The target is a bacterial bAvd-like domain-containing protein.

Target sequence: MLLKEKEAYRLWLPIHRDFPKVERFGIGQKIEQSFLDLLELTFASVYLAQEQKILMLSRSIAKLDNLKFFMQLAWESKLIPTEKYAVISGEFENIGQQLGSWRKGLLEKQKTLIP

Starting minibinder sequence: SPYTEREVRLARNAVRALVRHFENLVRLGVPGGARRLRQAQEAYRIAKLSPDLAKRSYKKAVAILQEGLDAQ

Predicted complex (target, then binder):
């Protein structure tokens, strides 16, 4: 999962580098920050206890949703070639599925009674 | 095999993302969205049948996305 996020980030680096200067430091920087935040949250969650891990994974999923929104906007604005957008969007769907499955699995383990 | 497991997975993931894209267009009421969603769903079904079909479906998915973008 973290490996998949790193791989998606490596796909993003050359895409970002090719943005025109104004957009590179505008929407491009927003995407870059969101990407790094996602990586940080997922990395931090590896070392957390179950309840805190669930909370961090929920934040990771929210960051991924923001990232997907801005990536689509950049593509619609013709800042990203369609082939590259299709590939990185596919990676986001895969990452989202893995984050969701991990969080769901932790929640199922947490389904003990709260006495 | 002329295609790695990674290449096939990336192609299938991309076609799946196209299905999600057109689901959103249908939700927003974009004209022609339902037809494009059916095309994307069929492409994804085909993409799962073999590694070669995954790559061909990916290329078709990219073309569908590009046509929509060019029409703006």
């Amino acid at each position: 999962m973290l490996l998949k996020e790193k791989e998606a980030y490596r796909l993003w680096l050359p895409i970002h580098r090719d943005f025109p200067k104004v957009e590179r430091f505008g929407i491009g920087q927003k995407i870059e920050q969101s990407f790094l935040d996602l990586l940080e949250l997922t990395f931090a969650s590896v070392y957390l206890a179950q309840e805190q891990k669930i909370l961090m994974l929920s934040r990771s999923i929210a960051k991924l949703d923001n990232l997907k929104f801005f990536m689509q906007l950049a593509w619609e604005s013709k800042l990203i070639p369609t082939e590259k957008y299709a590939v990185i969007s596919g990676e986001f769907e895969n990452i989202g599925q893995q984050l969701g499955s991990w969080r769901k699995g932790l929640l199922e383990k947490q389904k003990t009674l709260i006495p | 095999s002329p295609y790695t497991e990674r290449e096939v997975r990336l192609a299938r993931n991309a076609v799946r993302a196209l299905v999600r894209h057109f689901e959103n267009l249908v939700r927003l009421g974009v004209p022609g969205g339902a037809r494009r969603l059916r095309q994307a769903q069929e492409a994804y079904r085909i993409a799962k049948l073999s590694p070669d079909l995954a790559k061909r479906s990916y290329k078709k998915a990219v073309a569908i996305l590009q046509e929509g973008l060019d029409a703006q």

All structures and binding outcomes here are computed predictions, not measurements.

## Mutant 1: L69->G

L69, on the binder's helix 3, rests against target W75, E76 and K78. The predicted result of L69->G is a large loss in binding relative to the start. No reliable complex emerges, probably because glycine removes the nonpolar contact and loosens the helix. The start remains the working design, the base for each mutant until one improves on it.

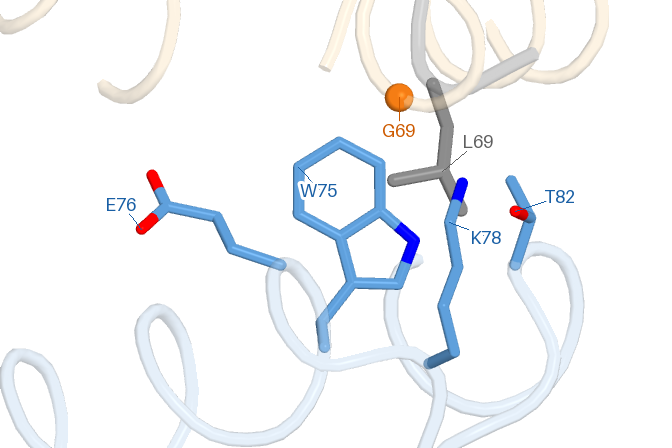
L69->G, with the old side chain gray, the new residue orange, and target W75, E76, K78 and T82 blue. Each close-up shows one of several predicted models, with close polar atoms joined by dashes; the discussion ignores those that don't recur across predictions.

## Mutant 2: A17->L + L69->V

A17, on helix 1, touches target S89, and L69 lies against target W75, E76 and K78. With both mutations in place, predicted binding is far weaker, and the binder's placement is uncertain. Leucine may crowd a tight spot, or valine may fall short of its partners.

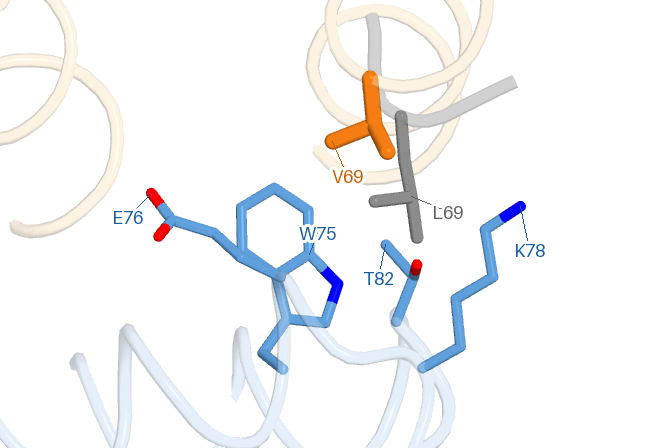
L69->V, overlaid on the earlier pose, near target W75, E76 and K78.

## Mutant 3: R9->G + A14->V

On helix 1, R9 sits near the target's similarly charged K4, and A14 meets target A86. After these mutations, the binder is expected to bind much more loosely. It finds no dependable position. Glycine may destabilize the helix, or branched valine may not fit where alanine does.

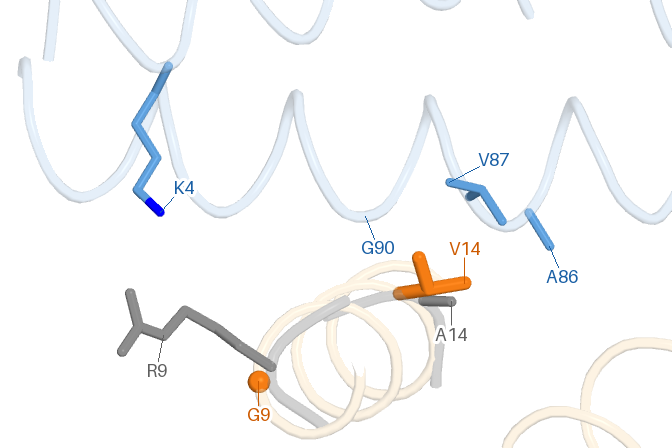
R9->G + A14->V, overlaid on the earlier pose, near target K4, A86, V87 and G90.

## Mutant 4: R9->W

Here R9, the neighbor of target K4, changes alone. Modeling suggests that the binder loses much of its affinity, and no clear binding mode remains. Any relief of charge repulsion seems outweighed by losing arginine or accommodating a bulky ring.

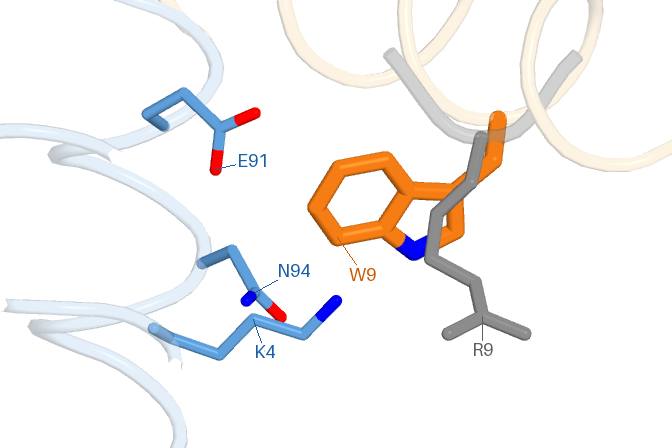
R9->W beside target K4, E91 and N94.

## Mutant 5: L65->R + L69->P

Both helix 3 leucines touch target W75, with L65 also reaching target T82 and L69 target E76 and K78. The computed result is a large loss in binding, with no trustworthy complex. Plausibly, arginine brings charge into a nonpolar contact, while proline disrupts the helix.

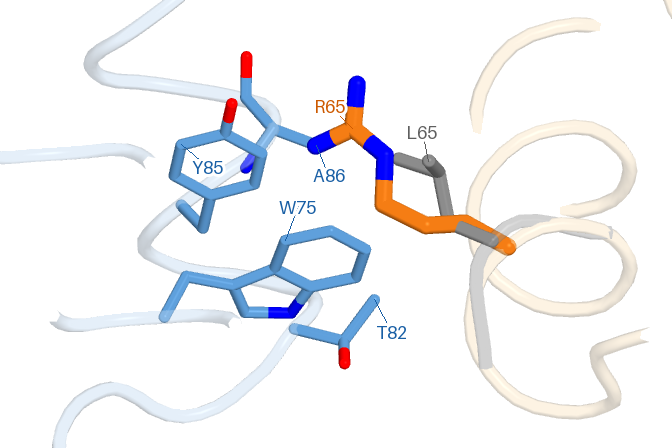
L65->R, overlaid on the earlier pose, among target W75, T82, Y85 and A86.

## Mutant 6: N13->H

N13, on helix 1, lies over target G90. With histidine in place, predicted binding is far weaker than for the working design, and docking becomes uncertain. Glycine lets a partner helix approach closely, so a rigid ring may be hard to fit here.

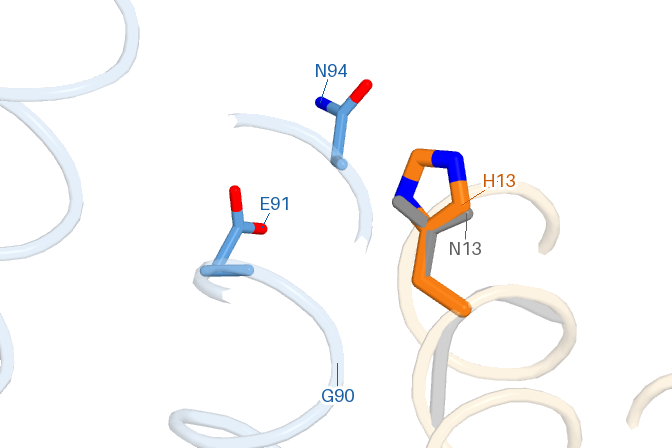
N13->H beside target G90, E91 and N94.

## Mutant 7: Y58->K

Y58, on helix 3, hydrogen-bonds to the backbone of target E83 and touches target V87. After Y58->K, the binder is predicted to bind more tightly. Lysine lies along E83 and forms a salt bridge with it. That pairing may help, though removing tyrosine could matter too. This becomes the working design.

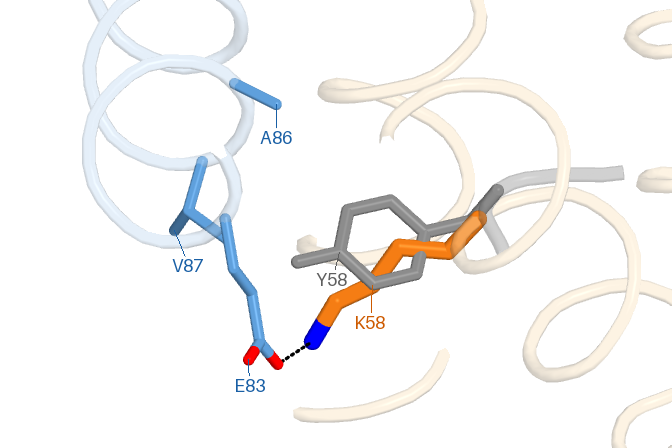
Y58->K beside target E83, A86 and V87.

## Mutant 8: L65->F

L65 now nestles among target W75, T82 and A86. Modeling suggests a steep drop in affinity upon L65->F, with no well-defined complex. Phenylalanine is also hydrophobic, so size or shape is the likely problem.

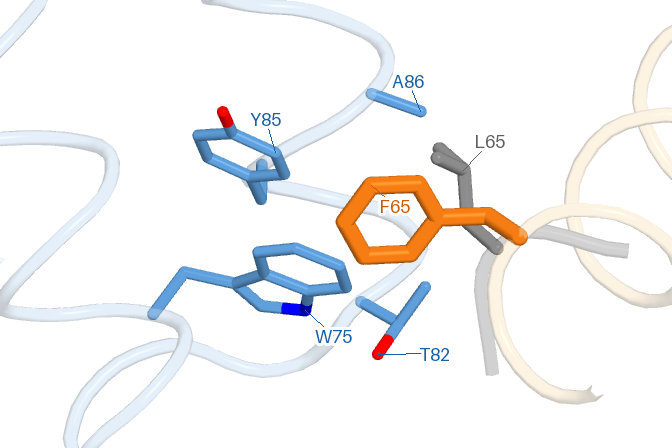
L65->F, overlaid on the earlier pose, among target W75, T82, Y85 and A86.

## Mutant 9: L69->H

Histidine replaces the leucine facing target W75, E76 and K78. Predicted binding is on a par with the working design, which keeps L69. Histidine still touches W75 and E76 and hydrogen-bonds to the W75 backbone, perhaps offsetting the lost K78 contact. Binder L18 also reaches target A86.

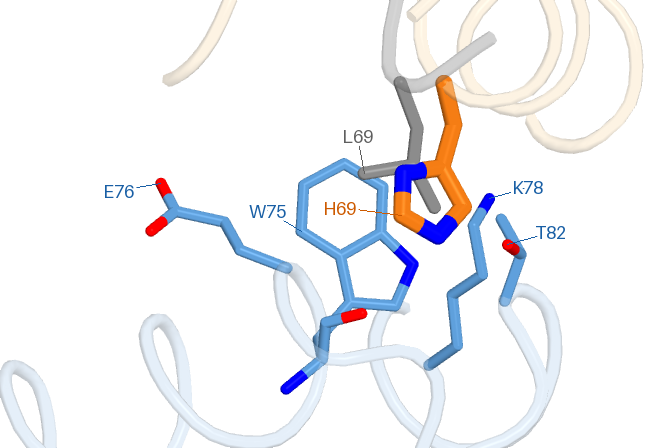
L69->H beside target W75, E76 and K78.

## Mutant 10: A14->Q + Q66->I

A14 touches target A86, while Q66, on helix 3, rests on target T82 and hydrogen-bonds to it. With both replaced, computed binding is far weaker, and the complex is poorly defined. Glutamine may be too large for position 14, and isoleucine's side chain cannot hydrogen-bond.

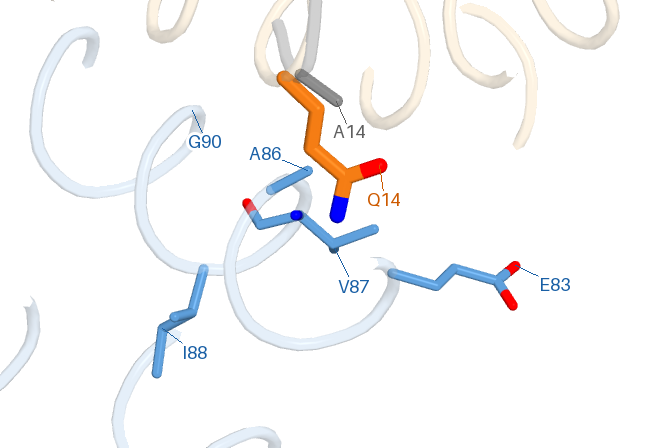
A14->Q, overlaid on the earlier pose, near target E83, A86, V87 and G90.

## Mutant 11: R16->Y

R16, on helix 1, only grazes target G90, E93, N94 and Q97 in the working design. After R16->Y, the binder is expected to bind much more tightly. Tyrosine lies against E93 and hydrogen-bonds to Q97, its ring probably offering a firmer surface than flexible arginine. Although binder K58 sits less snugly on target E83, the mutation is carried forward.

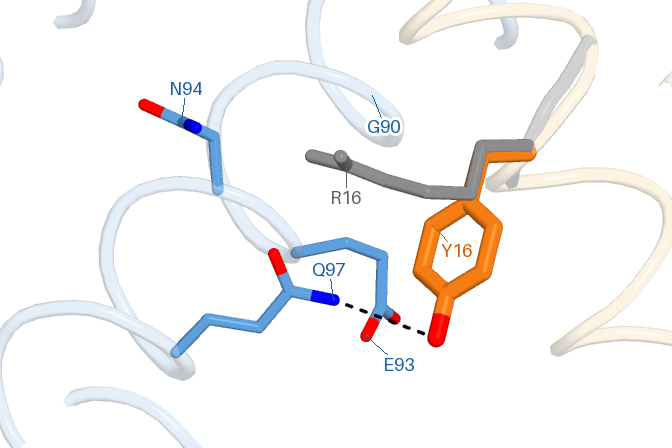
R16->Y beside target G90, E93, N94 and Q97.

## Mutant 12: R9->F + V62->I

R9, still near target K4, now forms salt bridges with target E7 and E91. V62, on helix 3, touches target T82 and E83. Modeling suggests that the pair of mutations costs much affinity. F9 meets target N94 and I62 adds target A86, while binder H21 gains target Q72 and Y85. However, R9's bridges vanish, binder L10 and N13 lose contacts with E91, binder K58 loses its bridge, and binder R6 approaches K4. Disrupted charge pairing is a likely cause, though neither mutation is isolated.

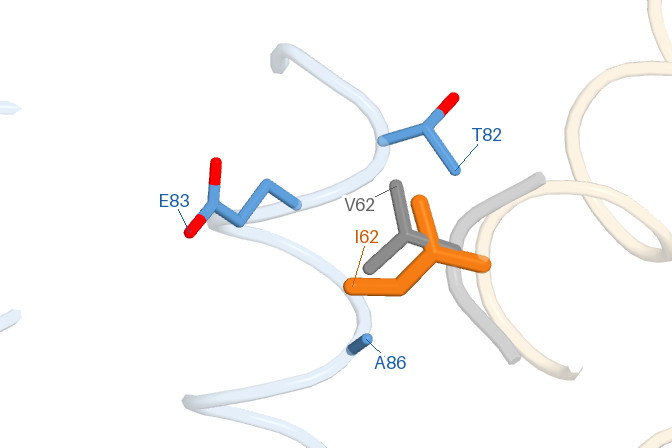
V62->I beside target T82, E83 and A86.

## Mutant 13: R9->K + Y16->P

R9 bridges target E7 and E91, and Y16 engages target E93 and Q97. The predicted result is a large loss in binding, without a credible bound arrangement. Lysine preserves the charge, so proline is the likelier culprit: it removes the ring and interrupts the helix.

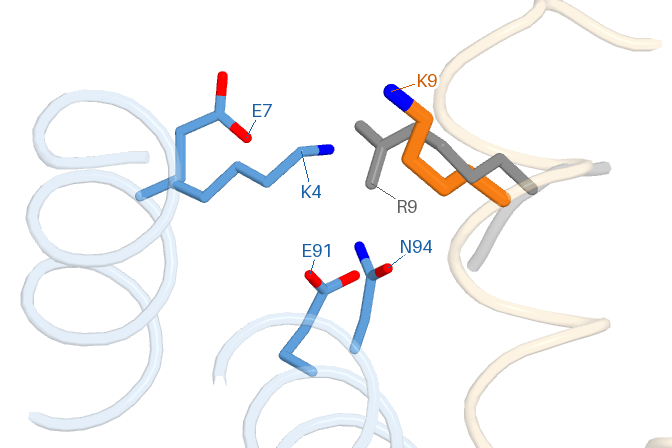
R9->K beside target K4, E7, E91 and N94.

## Mutant 14: R20->K + L69->I

R20, on helix 1, lies against target E93 in a salt bridge, and L69 covers target W75, E76 and K78. With both mutations in place, predicted binding is weaker. K20 touches E93 without the bridge, I69 misses K78, and binder L65 leaves target A86. Reach and shape appear to matter even between similar residues.

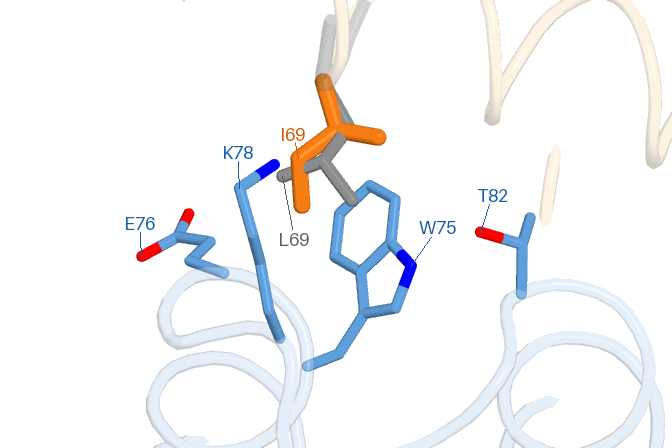
L69->I beside target W75, E76 and K78.

## Mutant 15: L69->W

Tryptophan takes leucine's place against target W75, E76 and K78. Afterward, the binder is expected to bind far more loosely. All three contacts persist, binder L65 shifts from target A86 to Y85, and binder K58 settles against target E83. These contacts do not explain the loss, though the ring may be too bulky.

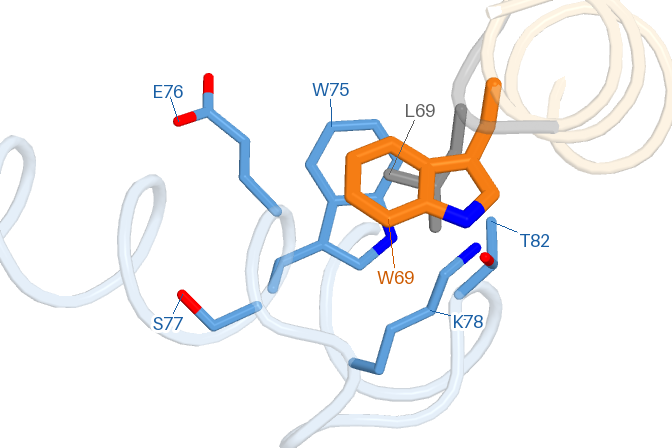
L69->W beside target W75, E76, S77 and K78.

## Mutant 16: L18->I + L25->D

Neither of these helix 1 leucines touches the target consistently. Modeling suggests that the binder gains affinity when both change. I18 reaches target A86, while D25 makes no lasting contact. Binder K58 closes on target E83, and binder L65 trades A86 for target Y85. The I18 contact may help, but credit belongs to the pair, and both enter the working design.

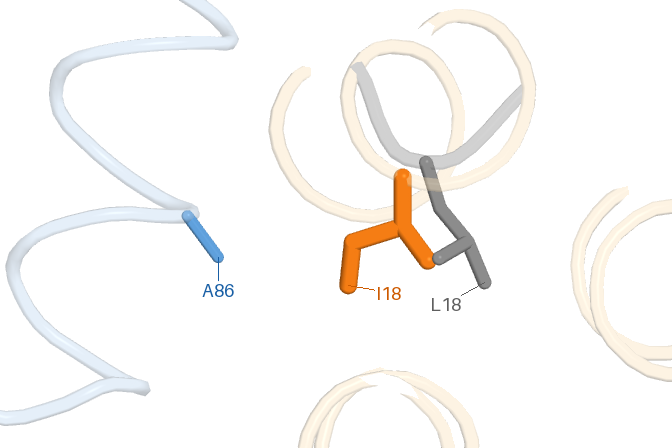
L18->I beside target A86.

## Mutant 17: R6->K + N13->K

On helix 1, R6 brushes target E7 and L11, while N13 covers target G90 and hydrogen-bonds to target E91. The computed result is a loss in binding. K6 makes no regular contact. K13 keeps G90, adds target N94 and bridges to E91, but it nears target K4, and binder L10 loses E91. Repulsion and lost packing may outweigh the new bridge.

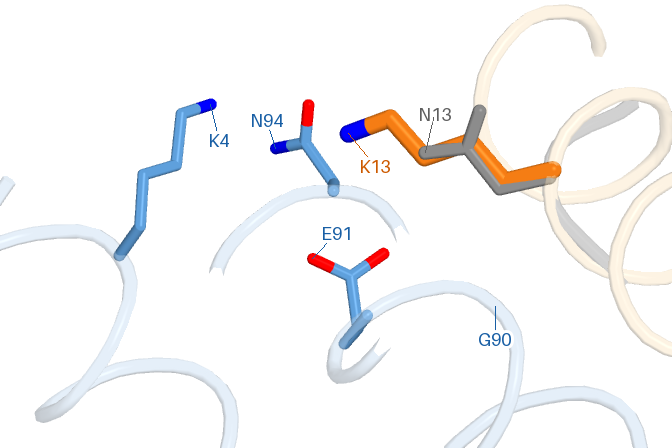
N13->K beside target K4, G90, E91 and N94.

## Mutant 18: A43->L + K58->F

A43, on helix 2, is outside the interface, while K58 pairs with target E83. With both replaced, predicted binding is about the same, and neither mutation is kept. L43 stays uninvolved, and F58 rests on target E83 and V87, suggesting that nonpolar contact can stand in for the salt bridge.

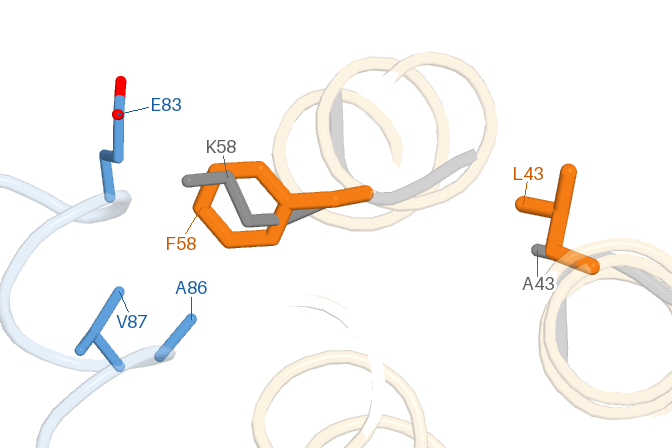
A43->L + K58->F, shown with target E83, A86 and V87.

## Mutant 19: G32->N + K55->M

Neither G32, in a binder loop, nor K55, on helix 3, has a regular target partner. After these mutations, the binder is predicted to bind as before, probably because the new residues also stay out of the interface. The working design is unchanged.

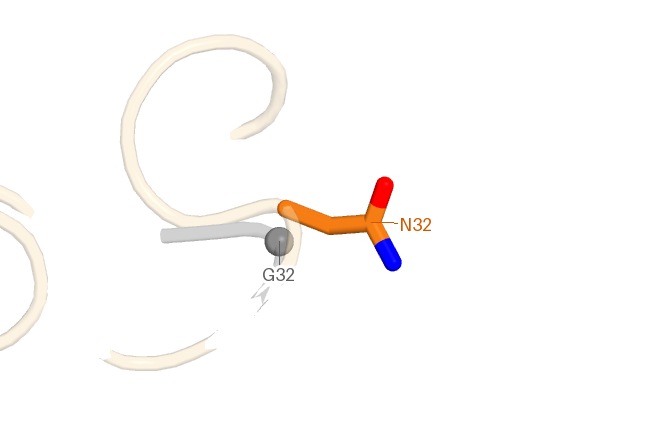
G32->N, with no target residue near enough to draw.

## What this target wants

The best design overall is mutant 16, carrying R16->Y + L18->I + L25->D + Y58->K. It is predicted to bind far better than the start, through a confidently modeled interface.

Final sequence: SPYTEREVRLARNAVYAIVRHFENDVRLGVPGGARRLRQAQEAYRIAKLSPDLAKRSKKKAVAILQEGLDAQ

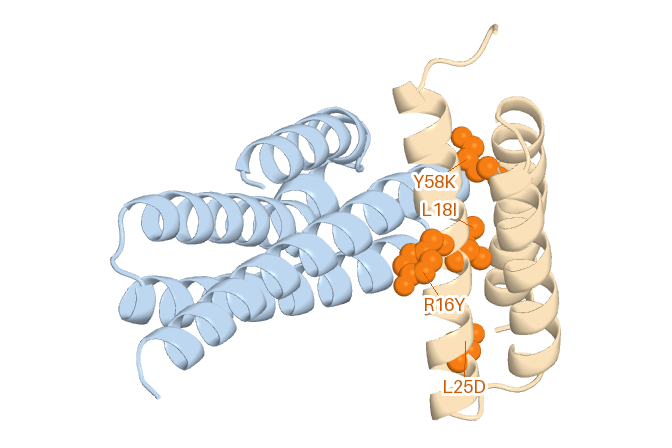
The final complex, with the target pale blue, the binder pale orange, and side chains that differ from the start as orange spheres.

On binder helix 1, the predictions favor arginines at 9 and 20, the first pairing with target E7 and E91, the second with target E93. They favor asparagine at 13 over histidine or lysine, and tyrosine at 16, which keeps its E93 contact in the final model but not its hydrogen bond. Alanines at 14 and 17 and isoleucine at 18 appear suitable, though these, like R20, are judged only through double mutants.

On binder helix 3, the predictions favor lysine at 58, with phenylalanine apparently acceptable, and retain V62 and Q66 against target T82. Around target W75, they favor leucine at binder position 65 and a medium-sized leucine or histidine at 69. They argue against bulky rings at 9 and 65, glycine or tryptophan at 69, and probably proline in either contact helix.